Researcher: The target is an ABM domain-containing protein from the Terrabacteria group. What site does my nanobody occupy?

Modeller: It spans the target's N-terminal loop, a helical stretch, and a strand near the C-terminus with its preceding loop. The complexes are modelled and the binding outcomes predicted from them; neither is measured.

Researcher: The target sequence is: MPQEKMPQVSDKELMMSNTLMIQPKYREEFLMELREILPQARRLEACISLEVGEVADQPGMFVLSERWRNGNEYLNEILQLPFYQRYLERSKPFYAVPRAVLVLTSI

The starting nanobody is: QWQLVESGGGLVQAGGSLRLSCTASGFTVSKVRMGWYRQTAGNEREWVAVIRFEGRRKYADSVKGRFTISRDNAKNTVYLQMNSLKPEDTAVYYCAALNLWTLEFSWGQGTPVTVSS

Predicted structure:
């Protein structure tokens, strides 16, 4: 629940899951934005992997599986890149609820 | 409802010092990843410093040894102590809070800092 302390992110590898709930009427517009940002993000040396899928039988619900080489680098610098900020701003009106992020420990 | 208000910017000569303050409301600064960023006209926002909820601090290479991020939990306030200022430090400085559960940044309005030679 959001009342707990936030997960710690360090200079180690960041593994996280990101769930997006998109309003159905904006699904196609969101997919256009998503398809535009994905190649740009995947090309970064900081990005180890970035996979996205839509939940079966739930149009508008997307789950991203992300691995970044350095968690501080991702939060401090990568999120501030122009193409990433453009994506965040353009996609913000499409969300039905705020995204849900889980920081994961690798097994 | 997360709100941040910066203060403490101004005009200072090279070699001088300033202390920026960022007072938060709607959340507790000691439970959140807090940071300072800066931006010059026509350029991208640049990360400067971060303090993690447990108190560990990290700085951009350009400011290490000159800037110190700290917080006062009783006042729900984060500080940026800027020493040995250079003209290159001229920028609008922004306080930021990151909600890691949503990856949402909350930004203050910015406080201008001008360092003259």
């Amino acid at each position: 629940m959001p009342q707990e302390k936030m997960p710690q992110v360090s200079d180690k590898e960041l593994m996280m899951s990101n769930t997006l709930m998109i309003q159905p009427k904006y699904r196609e517009e969101f997919l256009m934005e998503l398809r535009e940002i994905l190649p740009q993000a995947r090309r970064l040396e900081a990005c180890i992997s970035l996979e996205v899928g839509e939940v079966a039988d739930q149009p508008g619900m997307f789950v991203l599986s992300e691995r970044w080489r350095n968690g501080n680098e991702y939060l401090n610098e990568i999120l501030q890149l122009p193409f990433y900020q453009r994506y965040l701003e353009r996609s913000k009106p499409f969300y039905a609820v705020p995204r849900a992020v889980l920081v994961l420990t690798s097994i | 409802q997360w709100q941040l208000v910066e203060s403490g910017g101004g005009l200072v000569q090279a070699g001088g010092s300033l202390r920026l303050s960022c007072t938060a409301s709607g959340f507790t600064v000691s439970k959140v990843r807090m940071g300072w960023y800066r931006q010059t006209a026509g350029n991208e926002r640049e990360w400067v410093a971060v303090i993690r909820f447990e108190g560990r601090r990290k700085y951009a290479d350009s400011v290490k040894g000159r800037f110190t991020i700290s917080r006062d939990n009783a006042k729900n306030t984060v500080y940026l102590q800027m020493n040995s200022l250079k003209p290159e430090d001229t920028a609008v400085y922004y306080c930021a809070a990151l909600n890691l559960w949503t990856l949402e940044f909350s930004w203050g309005q910015g406080t201008p800092v001008t360092v003259s030679s």

Numbering runs sequentially along each chain, without an antibody scheme. Binder Asn99, in CDR3, rests against target Met6. Suppose p.Asn99Asp were introduced. What would happen to predicted binding?

Modeller: Probably little change at all, so the starting design stays. Aspartate still meets Met6, though binder Trp101 loses touch with target Glu4 and Lys5. Its similar size and shape probably let it stand in for asparagine.

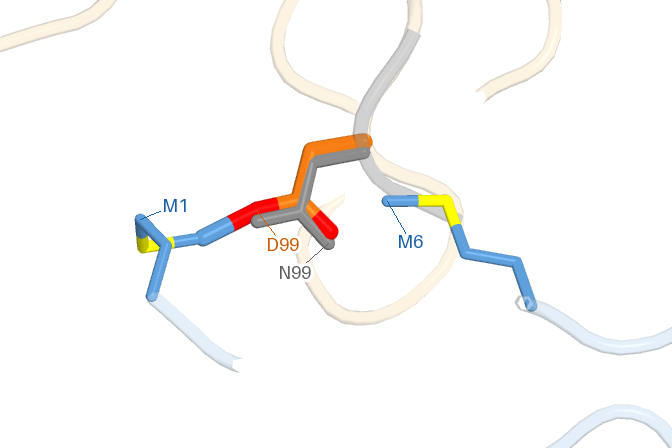
Binder p.Asn99Asp beside target Met1 and Met6, with the old side chain gray, the new one orange and target residues blue. In every panel, a dashed line is a polar contact in that particular model; the text counts only contacts that most of the models share.

Researcher: Binder Arg33, in CDR1, hydrogen-bonds to the target's Val9 backbone, Asn72 and Asn76, and leans on its Leu75. Would ordering p.Arg33Tyr give me a better binder?

Modeller: No, a worse one is predicted. No reliable pose emerges, so the new contacts are unknown. Arginine links the target's loop and helix, and a rigid ring with a lone hydroxyl probably cannot reproduce that bridge.

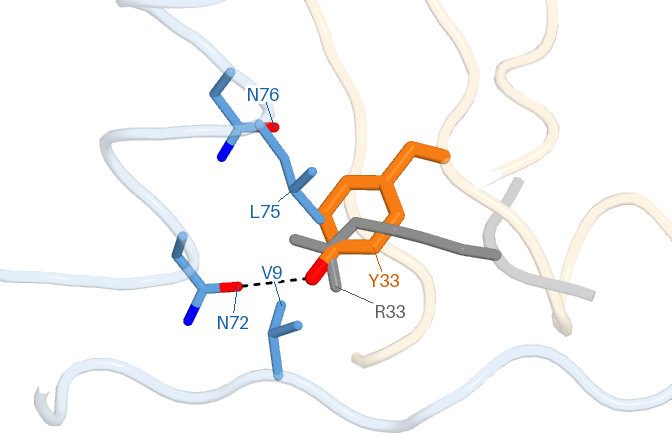
Binder p.Arg33Tyr with target Val9, Asn72, Leu75 and Asn76.

Researcher: Is p.Arg33Leu, replacing that same bridging arginine, something I'd regret ordering?

Modeller: Probably; predicted binding gets far worse. The binder's placement is uncertain, but leucine's side chain cannot form hydrogen bonds, which suggests that hydrophobic contact alone is insufficient here.

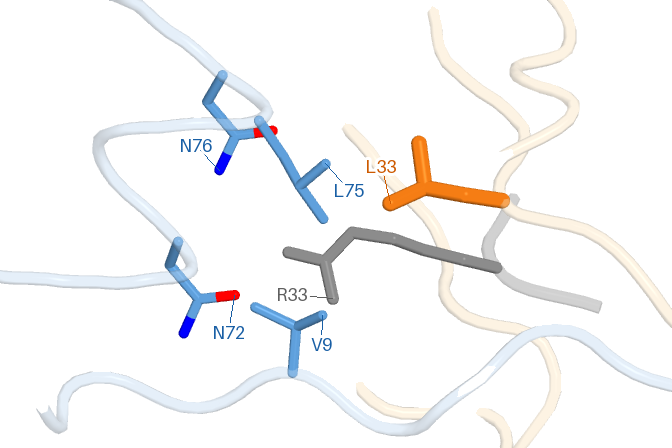
Binder p.Arg33Leu with target Val9, Asn72, Leu75 and Asn76.

Researcher: Binder Phe53, in CDR2, lies against target Lys5 and Gln8. Does p.Phe53Thr sacrifice predicted binding strength?

Modeller: No, computed strength improves, and the substitution is carried forward. Threonine hydrogen-bonds to Gln8, while binder Tyr37 gains a hydrogen bond to the backbone of target Asn76. A small polar side chain seems to suit these polar loop residues better than an aromatic ring.

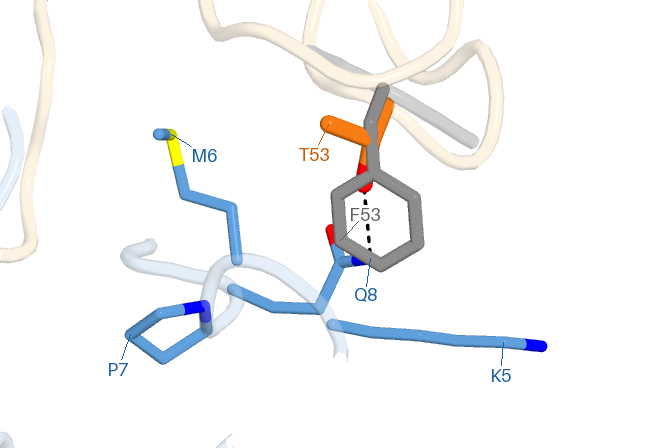
Binder p.Phe53Thr beside the target loop from Lys5 to Gln8.

Researcher: Binder Phe105, in CDR3, sits against target Leu79. Is the binder worse after p.Phe105Asp than the best design so far?

Modeller: Yes, it is predicted to bind far worse, with no dependable pose. The likely cost is exchanging a hydrophobic partner for a charge that leucine cannot stabilize.

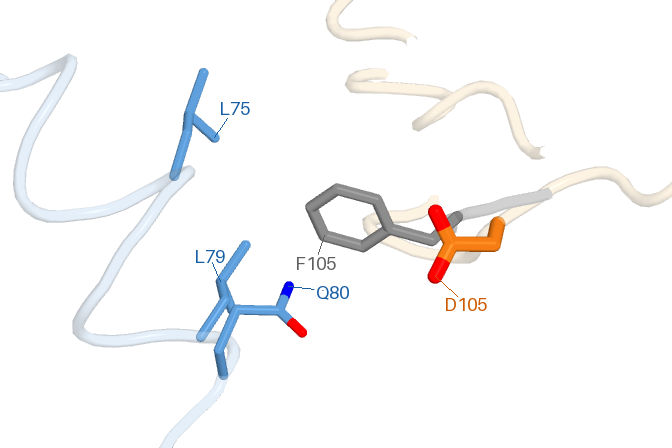
Binder p.Phe105Asp with target Leu75, Leu79 and Gln80.

Researcher: Binder Lys58, in CDR2, forms a salt bridge with target Asp11 and touches target Asn72. Suppose p.Lys58Val were introduced. What would happen?

Modeller: Binding is expected to weaken greatly. Valine only grazes target Asn76, and the binder's framework residues Tyr37, Trp47 and Trp107 lose contacts along the target's helical stretch. It appears too short to reach lysine's partners.

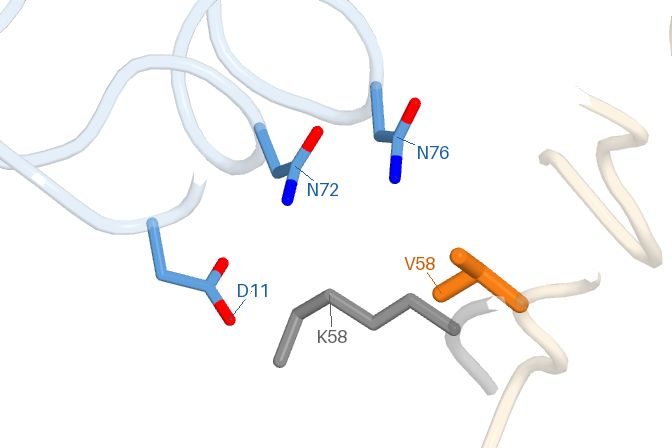
Binder p.Lys58Val with target Asp11, Asn72 and Asn76.

Researcher: With Thr53 in the binder, its Arg33 still contacts target Val9, Asn72, Leu75 and Asn76. Would ordering p.Arg33Leu now give me a better binder?

Modeller: No, the prediction is again far worse, and the pose unresolved. The change in CDR2 apparently cannot make up for losing arginine's hydrogen bonds.

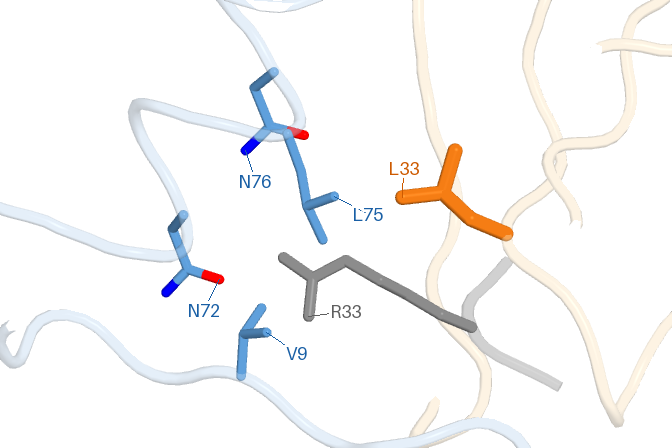
Binder p.Arg33Leu near target Val9, Asn72, Leu75 and Asn76.

Researcher: Would I regret ordering p.Arg33Asp, at that same link between loop and helix?

Modeller: Probably; modelled binding gets far worse. There is no trustworthy structure to inspect, but aspartate is much shorter and accepts hydrogen bonds where arginine donates them, so it is unlikely to serve the same partners.

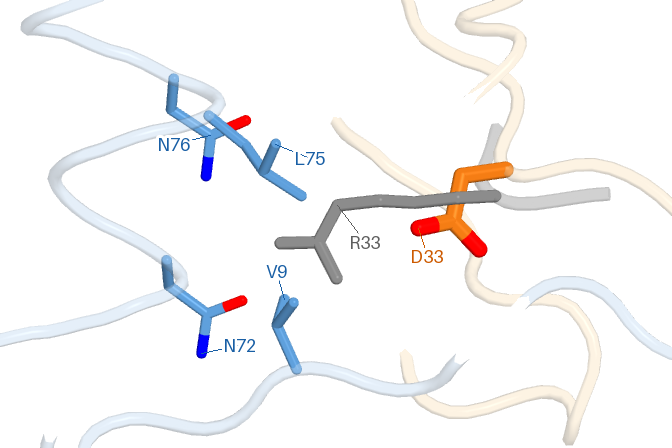
Binder p.Arg33Asp with target Val9, Asn72, Leu75 and Asn76.

Researcher: Back at binder Asn99, which touches target Met6, does p.Asn99Tyr sacrifice predicted strength?

Modeller: Yes, a great deal, by the prediction. Tyrosine keeps Met6 and reaches target Pro2, but binder Arg33 loses its bond to the target's Val9 backbone, and binder Trp47 and Arg52 also shed contacts. Since aspartate is tolerated, the ring's bulk may be shifting the target loop.

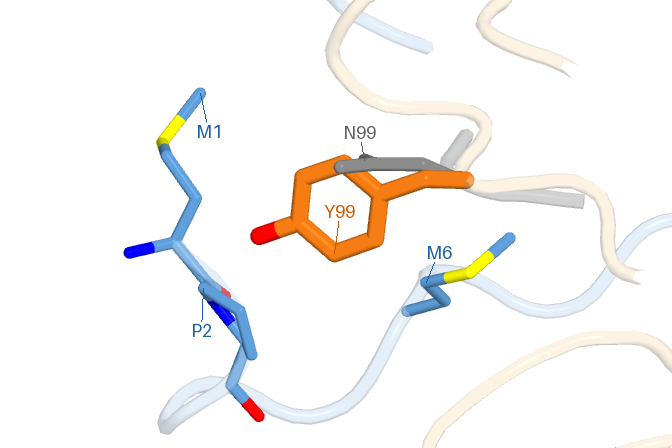
Binder p.Asn99Tyr with target Met1, Pro2 and Met6.

Researcher: Binder Lys58 pairs with target Asp11 and lies against target Asn72. Is the binder worse after p.Lys58Tyr than the best design so far?

Modeller: No, it is predicted to bind better, so Tyr58 joins Thr53 in the design. The ring lies across target Ser10, Asp11 and Asn72, although the salt bridge goes, as does binder Tyr37's hydrogen bond. Taken with valine, this suggests that reaching and covering the patch matters more than positive charge.

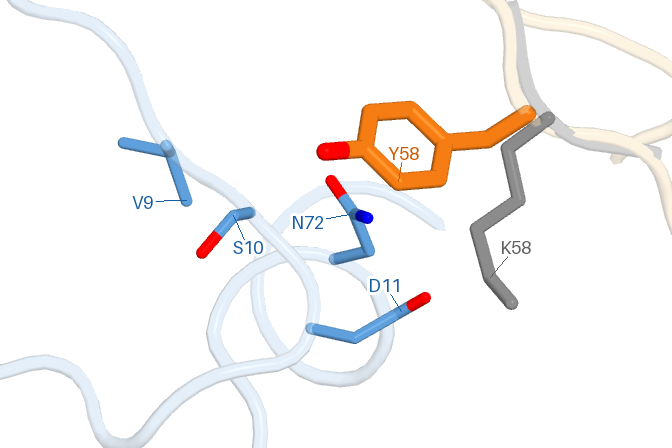
Binder p.Lys58Tyr with target Val9, Ser10, Asp11 and Asn72.

Researcher: Binder Trp101, in CDR3, rests on target Lys5 and Met6, hydrogen-bonds to the target's Gln3 backbone, and pairs backbone to backbone with target Val101. Suppose p.Trp101Met were introduced. What would happen?

Modeller: Predicted binding would weaken. Methionine retains Met6 and the backbone pairing but gives up Gln3 and Lys5. A flexible hydrophobic chain probably replaces only part of the broad indole ring.

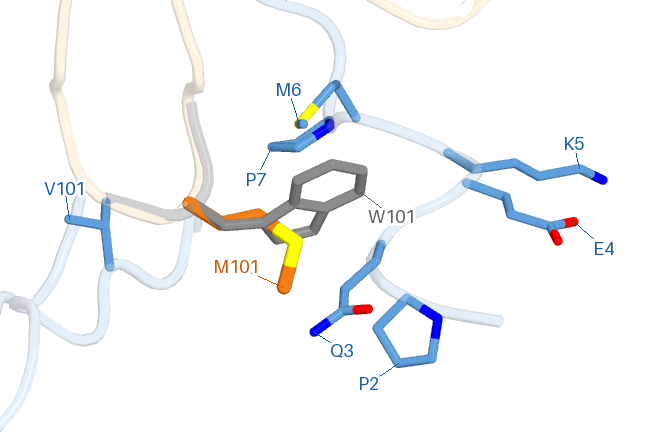
Binder p.Trp101Met with target Pro2 through Pro7 and Val101.

Researcher: Would ordering p.Trp101Ala, replacing that same ring against the target loop, give me a better binder?

Modeller: No, a far worse one is expected. Alanine keeps only the backbone bond to target Val101. The decline from tryptophan through methionine to alanine suggests that side-chain coverage of the loop matters even when the backbone pairing survives.

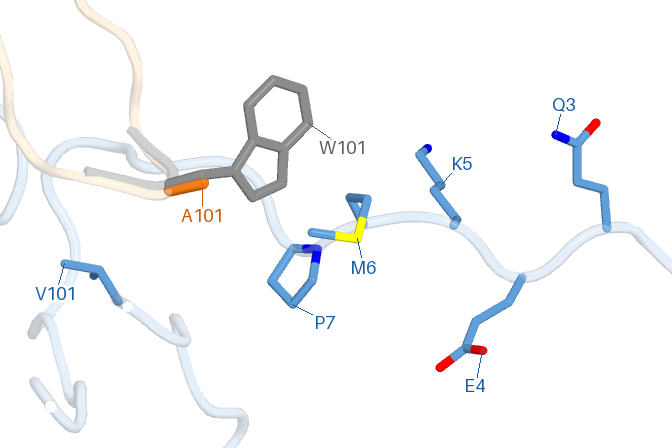
Binder p.Trp101Ala with target Gln3 through Pro7 and Val101.

Researcher: Binder Thr102, in CDR3, hydrogen-bonds through its backbone to target Arg99. Is p.Thr102Tyr something I'd regret ordering?

Modeller: Probably; computed binding gets far worse. Tyrosine touches target Pro98, but the hydrogen bond disappears. Binder Leu100, Trp101 and Leu103 also lose target Val9, Lys5 and Val101, respectively. Despite some gains elsewhere, the large ring may unsettle how CDR3 sits.

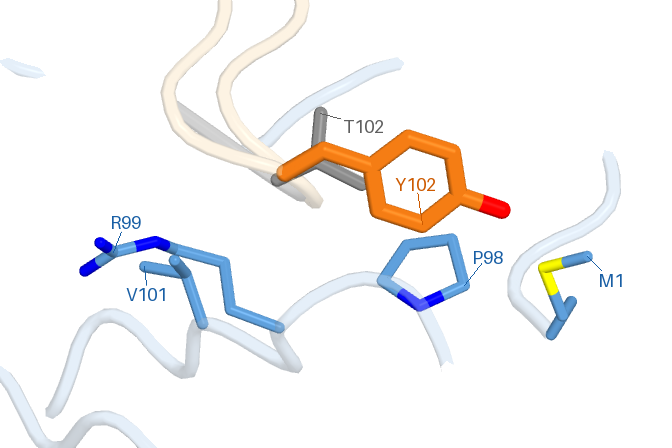
Binder p.Thr102Tyr with target Pro98, Arg99 and Val101.

Researcher: Binder Arg33 still bonds to target Val9, Asn72 and Asn76. Does p.Arg33Gln sacrifice predicted strength?

Modeller: Yes, modelled strength falls sharply. Glutamine merely brushes target Leu75 and Asn76, and binder Arg52 leaves target Gln8 and Val9 to bond with Asn72. Polarity alone seems insufficient: every replacement here lacks arginine's combination of reach, positive charge and hydrogen-bond donors.

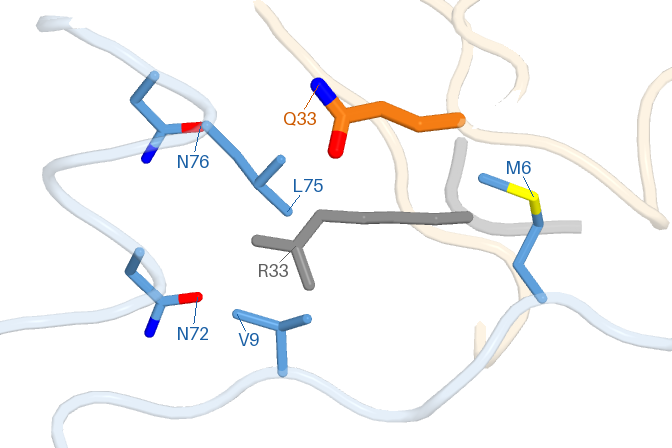
Binder p.Arg33Gln with target Met6, Val9, Asn72, Leu75 and Asn76.

Researcher: Binder Leu100, in CDR3, nestles among target Met6, Pro7, Val9 and Leu75. Is the binder worse after p.Leu100Thr than the best design so far?

Modeller: Yes, it is predicted to bind far worse. Threonine keeps Met6 and Pro7 but misses Val9 and Leu75. Being smaller and more polar, it probably leaves this hydrophobic pocket underfilled.

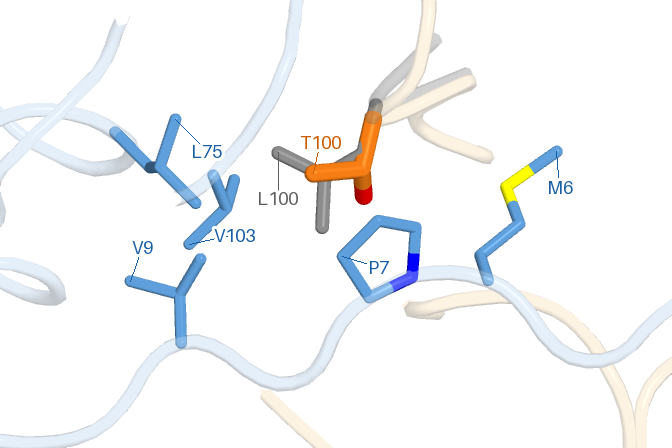
Binder p.Leu100Thr with target Met6, Pro7, Val9, Leu75 and Val103.

Researcher: Suppose p.Phe105Glu were introduced where the binder's ring meets target Leu79. What would happen?

Modeller: Binding is expected to weaken greatly, and the variant cannot be placed with confidence. Glutamate is longer than aspartate yet also fares badly, which points to charge or lost hydrophobic surface as the likely problem.

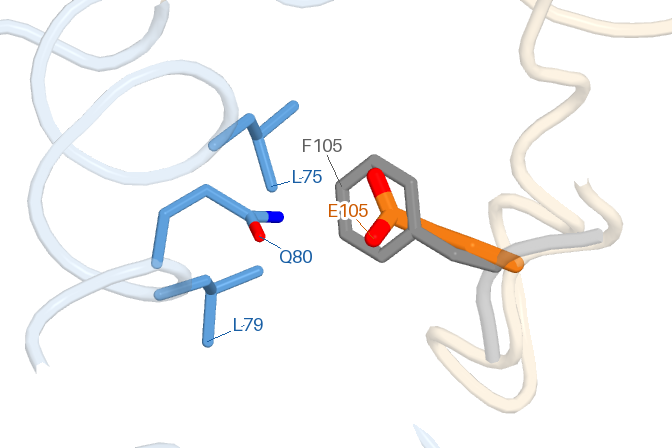
Binder p.Phe105Glu, overlaid on the earlier design's pose, with target Leu75, Leu79 and Gln80.

Researcher: Binder Leu100 occupies that pocket between target Met6, Pro7, Val9 and Leu75. Would ordering p.Leu100Trp give me a better binder?

Modeller: No, a far worse one is predicted, with no settled pose. Tryptophan may simply be too large. Together with threonine, it suggests that the pocket selects for size as well as hydrophobicity.

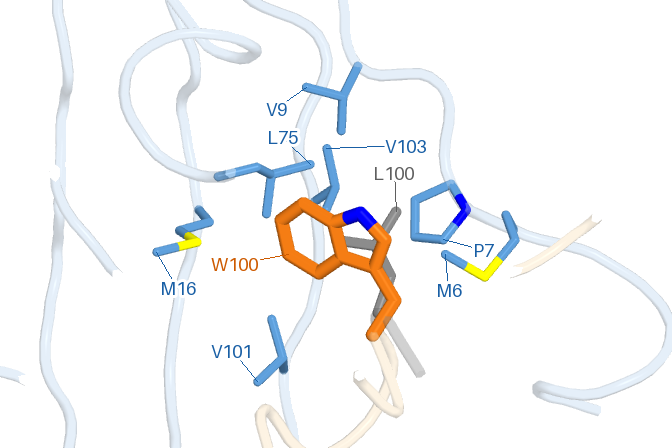
Binder p.Leu100Trp with target Met6, Pro7, Val9, Met16, Leu75, Val101 and Val103.

Researcher: Binder Arg52, in CDR2, lies against target Gln8 and hydrogen-bonds to it and to the target's Val9 backbone. Is p.Arg52Ser something I'd regret ordering?

Modeller: No, it improves predicted binding and is kept. Serine preserves the Gln8 interactions without the Val9 bond. Binder Lys31 now bonds to the target's Gln3 backbone in place of binder Trp101, and binder Trp2 meets target Met6, while binder Thr53 loses its bond to Gln8. The smaller residue may let the target loop settle toward CDR1, though these exchanges do not clearly explain the gain.

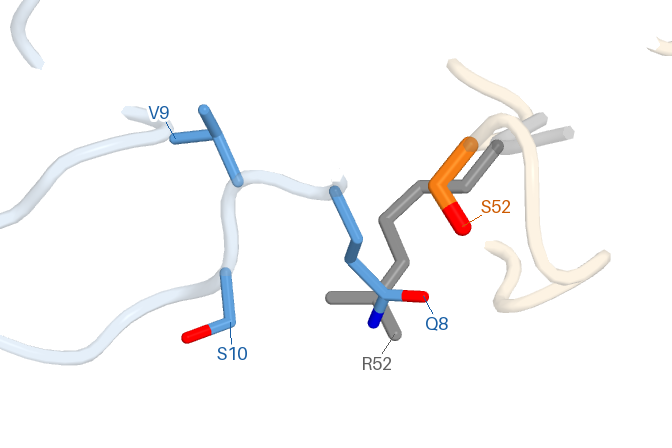
Binder p.Arg52Ser with target Gln8, Val9 and Ser10.

Researcher: Which design comes out best overall?

Modeller: The one carrying p.Arg52Ser + p.Phe53Thr + p.Lys58Tyr, all in CDR2. It has a confidently modelled interface and is predicted to bind far better than the start.

Its sequence is: QWQLVESGGGLVQAGGSLRLSCTASGFTVSKVRMGWYRQTAGNEREWVAVISTEGRRYYADSVKGRFTISRDNAKNTVYLQMNSLKPEDTAVYYCAALNLWTLEFSWGQGTPVTVSS

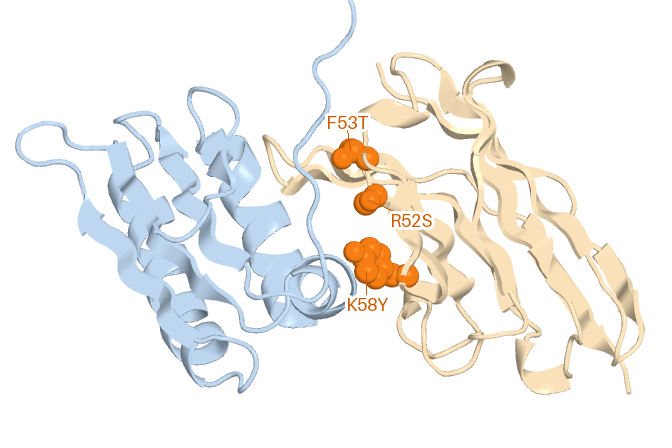
The whole final complex, with the target pale blue, the binder pale orange and the side chains of p.Arg52Ser + p.Phe53Thr + p.Lys58Tyr as orange spheres.

Researcher: What does this target want from a binder?

Modeller: The predictions favor binder Arg33 as a hydrogen-bonding bridge between the target's loop and helix, supported by a hydrophobic CDR3. There, binder Leu100 supplies a medium-sized side chain for the pocket, Trp101 a broad ring against the target loop, and Phe105 a nonpolar face for target Leu79.

In the binder's CDR2, they favor small polar residues at 52 and 53, which in the final model hydrogen-bond to the target's Gln8 and Met6 backbone, respectively. At binder position 58, they favor tyrosine, which reaches target Asp11 and Asn72.

They argue against replacing the binder's Arg33, putting an acid at 105, shortening 58 or 101, making 100 small and polar or very bulky, and introducing a large ring such as tyrosine at 99 or 102.